# Designing a minibinder against FlgA

The site on FlgA, a flagellar P-ring formation protein from Sphingomonadales, posed a mixed chemical problem: a binder had to accommodate strand backbone, aliphatic side chains and charged groups close together. Both the complexes and the binding effects described here came from computation, not measurement.

Target sequence: MSLLLALALAGAASVPAEDVPVAVLAHAVEKGTRLEREDFETEARAPAAARGVLSAEDAAGMEAARNLTAGMTVRRSDLMKPQLVRRGEPVTIRIVSGALVITASGRALNGGGKGEMVRVVTNATNRTLDGTIEGSGTVRIAAP

Starting binder: DFEGVFDDVTFEFKGGVDIRKTIRRLFRKVRYYQKNDEETKRKSDIGEFLQYIFRKFMKQFIERERR

In silico complex, binder last:
């Protein structure tokens, strides 16, 4: 029985909608590692098993939020934004109020990626401020 | 343009800005937090930081104007 014969029957009857290609990890990935397209390979899975699974394209550029194993599918909950600020890291704090720009030195109390909330301590006053991560080691404090 | 540095804090104003308007705006923000602190009977960390900034800024601004 040839594979070509089985494929011919499927092609004559319907579009094969039962299995879809999904991305799976080709190898283990440690927590905090930035994922790339090269970390994935493709497997055919039932549509129900593909629900919520990220493509290699969508997962690339994110960081593993936990240790991941070879052969697993990856979901958004397995990933986090690339960390631009880490807990205890020295940061530049920017306060912008109209035309006034104030820059201060401080340290982050938590880590995060771009656009995520971060609490910082200023070196000048030892006060905690809440801000948003703008970039690597850079936090913006919105003024009311 | 007016700019300054004290401790680990730098401030600057974008070119073409009326510095008096900016001082009034900063002063208004400081008063807002002072009033809110009085009404809530709590001291806000951002309010105390802005008061510190305003005090240091005004000291440098007055010293510059005396020249």
């Amino acid at each position: 029985m040839s594979l070509l014969l089985a494929l011919a029957l499927a092609g004559a009857a319907s579009v094969p909608a039962e299995d879809v290609p999904v991305a799976v990890l080709a190898h283990a990935v440690e927590k905090g590692t930035r994922l790339e397209r090269e970390d994935f390979e493709t497997e055919a899975r039932a549509p129900a098993a593909a629900r919520g699974v990220l493509s290699a394209e969508d997962a690339a550029g994110m960081e593993a939020a936990r240790n991941l194993t070879a052969g697993m599918t990856v979901r958004r909950s397995d990933l986090m934004k690339p960390q631009l600020v880490r807990r205890g890291e020295p940061v530049t704090i920017r306060i912008v109020s109209g035309a006034l720009v104030i820059t201060a030195s401080g340290r982050a109390l938590n880590g995060g990626g771009k656009g995520e909330m971060v609490r910082v301590v200023t070196n000048a006053t030892n006060r905690t401020l809440d801000g948003t991560i703008e970039g690597s080691g850079t936090v913006r404090i919105a003024a009311p | 343009d007016f700019e300054g540095v004290f401790d680990d804090v730098t401030f600057e104003f974008k070119g073409g800005v009326d510095i008096r308007k900016t001082i009034r705006r900063l002063f208004r923000k400081v008063r807002y937090y002072q009033k809110n602190d009085e009404e809530t009977k709590r001291k806000s960390d951002i309010g105390e930081f802005l008061q510190y900034i305003f005090r240091k800024f005004m000291k440098q601004f007055i010293e510059r104007e005396r020249r």

The 67-residue binder met the target through its second strand, two helices and adjoining loops. Residues numbered 95 and above are the target's. Each mutant was made from the best design so far, the incumbent, and compared with it.

## The helix faces and the paired strand

V17→I with F49→K seemed, in the prediction, to lower affinity. Binder V17 had rested against target A99, and F49 against I95, T122, T125 and L129. The mutant could not be placed reliably. Burying lysine's charge was a plausible cost, though the loop change was not tested separately.

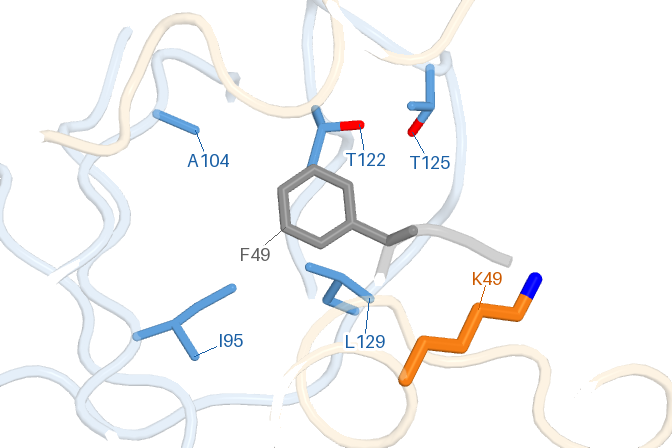
F49→K laid onto the earlier pose near target I95, T122, T125 and L129, with the old side chain gray, the new orange and target residues blue. In every panel, a dashed line is a polar contact in that particular model; the text follows the consensus of the predictions, so the two can differ.

Introducing E12→I and L26→V was predicted to improve binding, and this mutant became the incumbent. Strand position 12 kept its backbone hydrogen bond to target V101, while V26 on the first helix only grazed S97 and L100. Binder K29 and V30 settled against P144, and D45 gained a backbone bond to T128. Isoleucine's preference for strands may have helped.

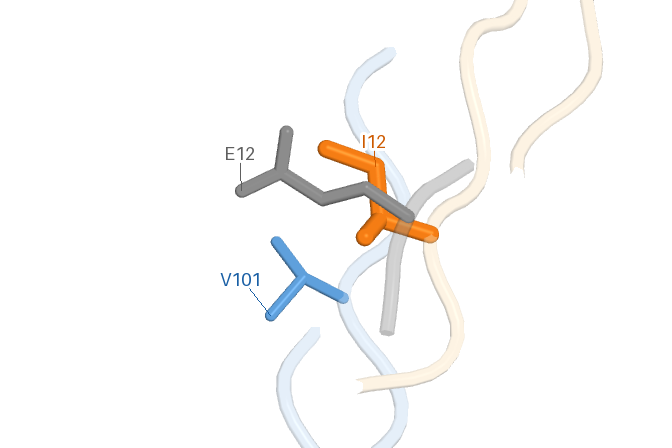
E12→I beside target V101.

With K29→L and I46→E, predicted binding was poorer, and no dependable placement emerged. Binder K29 had leaned on target P144, and I46 on L129. A carboxylate against that leucine was the likelier liability, since it would shed water without gaining a partner.

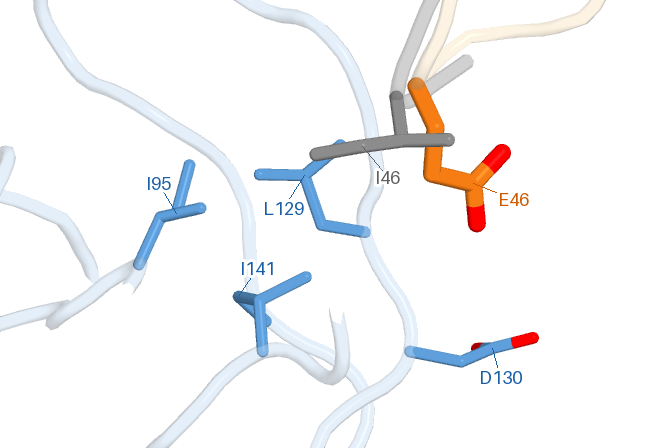
I46→E among target I95, L129, D130 and I141.

According to the prediction, the D8→L, V9→I and I53→M mutant bound far worse than the incumbent. Binder D8 and V9 had only skimmed the target around T103 and A104, and I53 had brushed I102. Such light contacts did not explain the loss, and the new arrangement was uncertain.

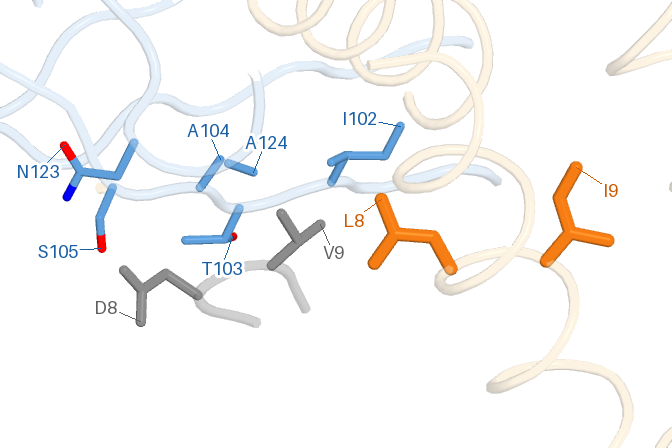
D8→L and V9→I laid onto the earlier pose near target I102 to S105, N123 and A124.

## The second helix and target T122 to D130

K43→E with F49→D appeared to leave predicted affinity far lower, with no trustworthy complex. Binder K43 had bonded to target R119 through its backbone, which glutamate could in principle also do. Suspicion therefore fell on the short, charged aspartate replacing a ring beside I95 and L129.

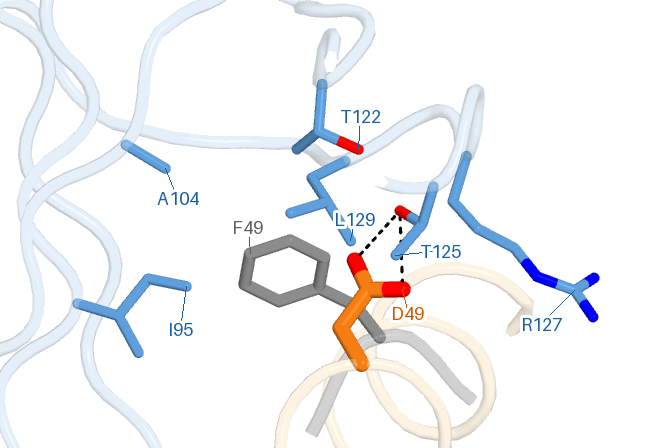
F49→D near target I95, T122, T125 and L129.

Introducing K43→Q, F49→Y and L50→V was expected to weaken binding, and the model found no secure placement. Tyrosine kept the ring but added a hydroxyl that may have been awkward to bury. Valine also shortened a binder side chain that had just reached target I102.

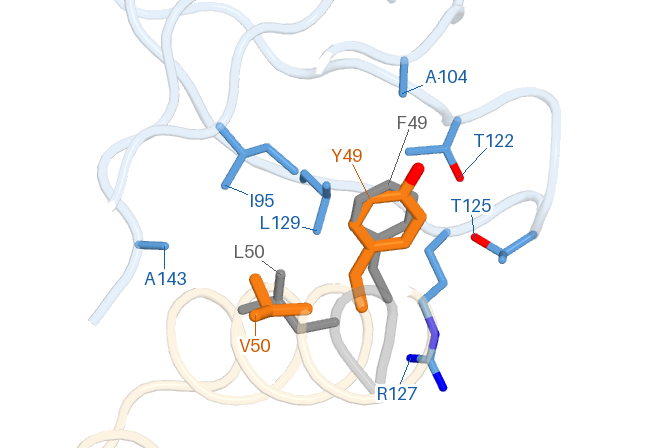
F49→Y and L50→V near target I95, T122, L129 and A143.

With E48→R and Y52→F, modelled binding was comparable, so the incumbent stayed. Binder R48 still lay against target R127, but a salt bridge had become a meeting of like charges. F52 retained the contact with T125, and binder D8 gained a hydrogen bond to N123. The salt bridge thus looked dispensable in this combination.

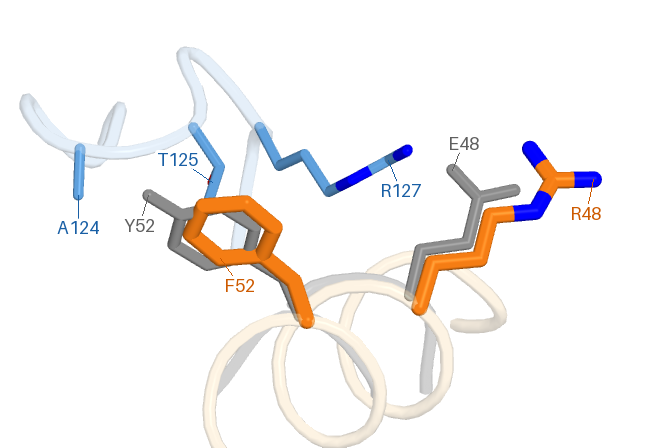
E48→R and Y52→F beside target A124, T125 and R127.

The S44→R and F49→L mutant was predicted to bind worse than the incumbent and could not be positioned with confidence. Binder S44 had touched target D130, where arginine offered a complementary charge but much more bulk. Leucine kept position 49 nonpolar while shrinking it. Either change could have been responsible.

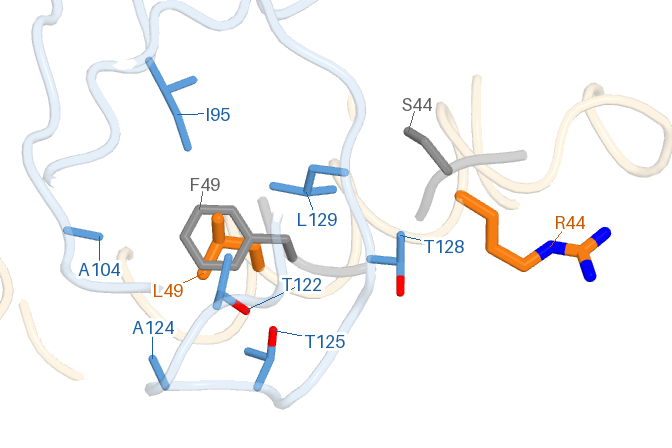
F49→L and S44→R near target I95, T122, T128 and L129.

## The loops and the rim of the site

K14→R with V17→A seemed to leave predicted affinity where it was. Binder R14 kept the backbone bond to target A99 and also reached V101, while A17 nearly let go of A99. Binder D45 lost its packing against R127 and its backbone bond to T128. Gains and losses may have cancelled, and neither change was kept.

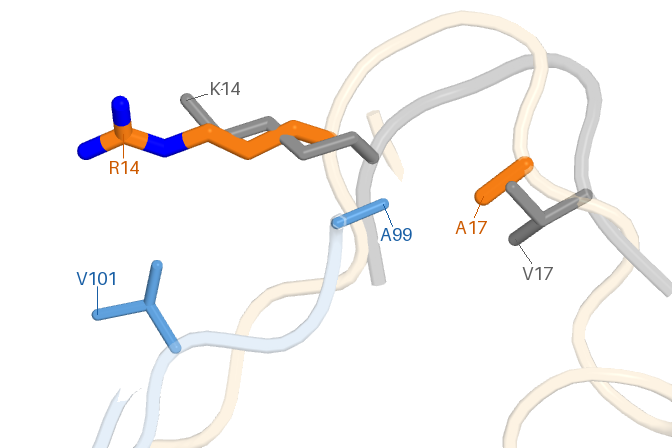
K14→R and V17→A beside target A99 and V101.

When D8→E, K14→S and K29→R were introduced, computed binding stayed about the same. The longer binder E8 lay against target S105 and hydrogen-bonded to N123. S14 preserved the backbone pairing with A99 and added a bond to that backbone, while R29 stayed on P144. These extra polar contacts, perhaps competing with water, did not displace the incumbent.

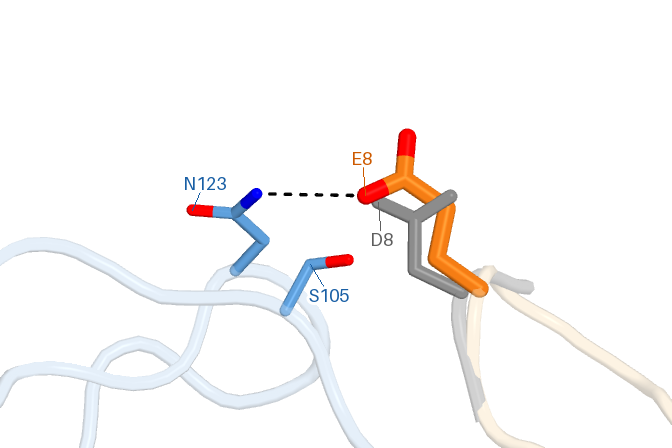
D8→E beside target S105 and N123.

With D45→H and F54→E, binding was likely to be comparable, and the incumbent remained. Binder H45 gave up the salt bridge to target R127 but kept its packing there and its backbone bond to T128. E54 left L100, which binder V26 and F27 covered instead, possibly in compensation. Elsewhere, I53 closed on I102, while V17 and V30 lost their contacts.

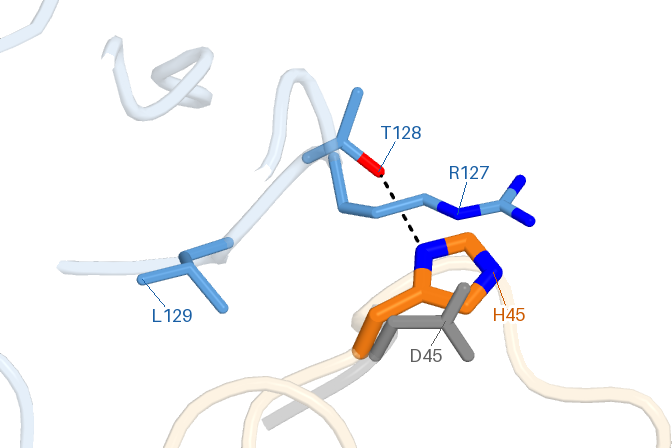
D45→H near target R127, T128 and L129.

According to the prediction, the D8→H, V26→A and F54→V mutant bound far worse, and its placement was unresolved. Binder D8 had made only glancing contacts near target S105. The other changes both trimmed side chains near L100, perhaps leaving too little to cover it or to support the binder's own core.

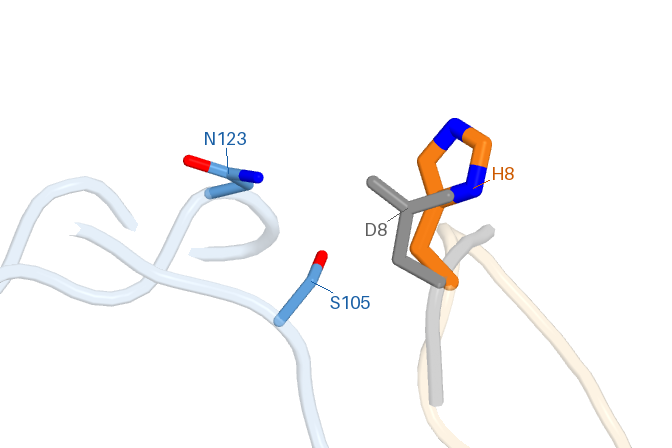
D8→H beside target S105 and N123.

## Target S97, P144 and the patch around I95

R25→A, K29→L and R42→Q together seemed to raise predicted affinity, giving a new incumbent. Binder L29 lay against target S97 as well as P144, whose ring suits a nonpolar partner. A25 merely brushed L100, and Q42 had no lasting contact. Along the strand, D8 gained a backbone bond to S105, F11 met I102 and F13 met A99, although V17, V30 and D45 each lost a contact. The return of K29→L suggested that I46→E had been the earlier problem.

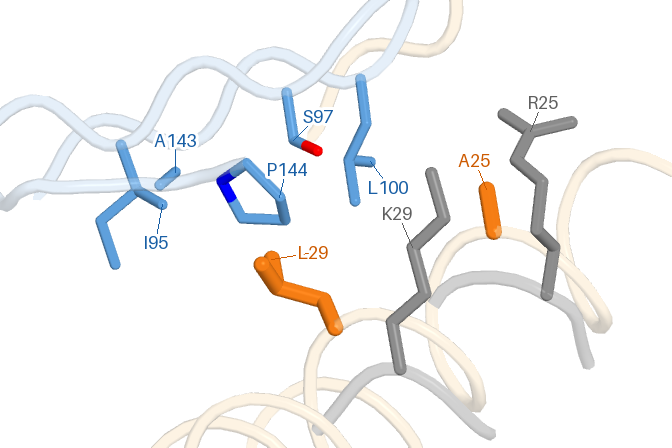
K29→L and R25→A near target S97, L100 and P144, with the old binder laid onto the new pose.

Introducing F13→Q and I46→L was expected to improve binding, and both were carried forward. Binder Q13 retained target A99 but released L100. L46 reached I95 in addition to L129, and L29 extended to A143, while D45 eased away from R127. Leucine's different branching and greater comfort in helices may have outweighed the lost ring.

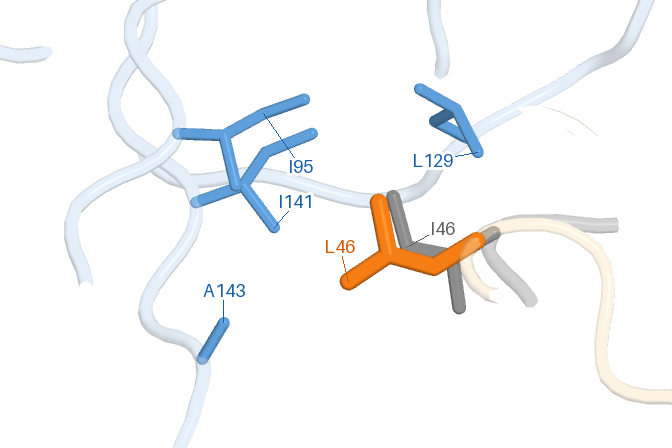
I46→L among target I95, L129, I141 and A143.

With D8→E, V9→F and F49→L, predicted binding was better, and this mutant took over. Binder E8 loosened its hold on target S105, but F9 spanned both A104 and A124. L49 kept T122 while giving up I95 and T125. Binder T10 engaged T103 more closely, and V26 reached I102. Since F49→L had earlier accompanied a loss, its effect probably depended on context: F9 and L46 may now have covered for the smaller side chain.

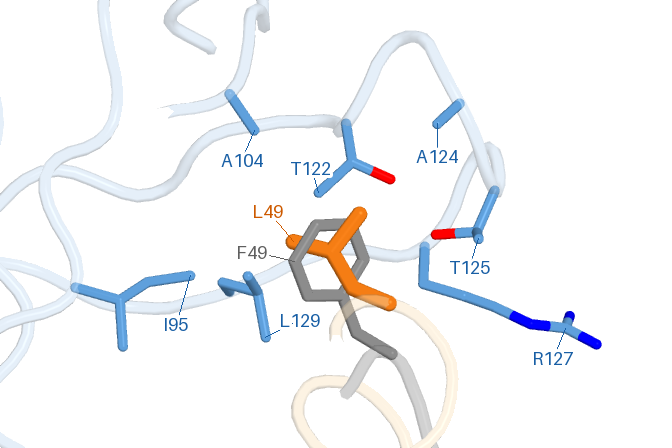
F49→L near target I95, A104, T122, T125 and L129.

The K41→R, E48→K and Y52→L mutant was predicted to bind about as well as the incumbent and was not adopted. Binder R41 lost the hydrogen bond to target T128, K48 put a like charge beside R127, and L52 held A124 but not T125. Perhaps offsetting this, binder D45 formed a salt bridge to R127 and L49 reached T125, though T10 packed less against T103.

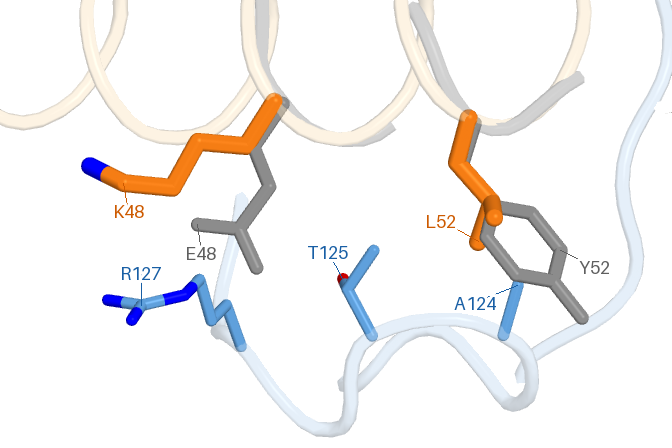
E48→K and Y52→L beside target A124, T125 and R127.

## The whole interface

The best design combined D8→E, V9→F, E12→I, F13→Q, R25→A, L26→V, K29→L, R42→Q, I46→L and F49→L. Its modelled interface was confident, and its predicted binding was far better than that of the start.

Final binder: DFEGVFDEFTFIQKGGVDIRKTIRAVFRLVRYYQKNDEETKQKSDLGELLQYIFRKFMKQFIERERR

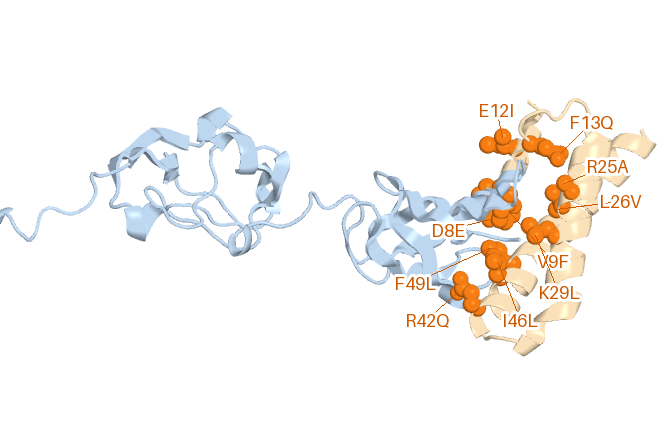
The final complex, with the target pale blue, the binder pale orange and side chains that differ from the start as orange spheres.

The predictions favored a backbone pairing flanked by nonpolar side chains. Binder positions 10, 12 and 14 hydrogen-bonded to target T103, V101 and A99, with position 14 accepting lysine, arginine or serine. Alongside, F9 covered A104 and A124, and F11 lay on I102. On the first helix, V26 met L100 and I102, while L29, Y32 and Y33 gathered around P144. On the second, L46, L49, L50 and I53 covered I95, L129, T122 and I102.

Polar groups suited the rim, where binder R28, K41 and Q42 bonded to target S97, T128 and D130, although neither salt bridge to R127 appeared essential on its own. The predictions argued against charge at binder 46 or 49, tyrosine at 49, and shrinking 26 and 54 together. Because every change came with others, these preferences remain inferences.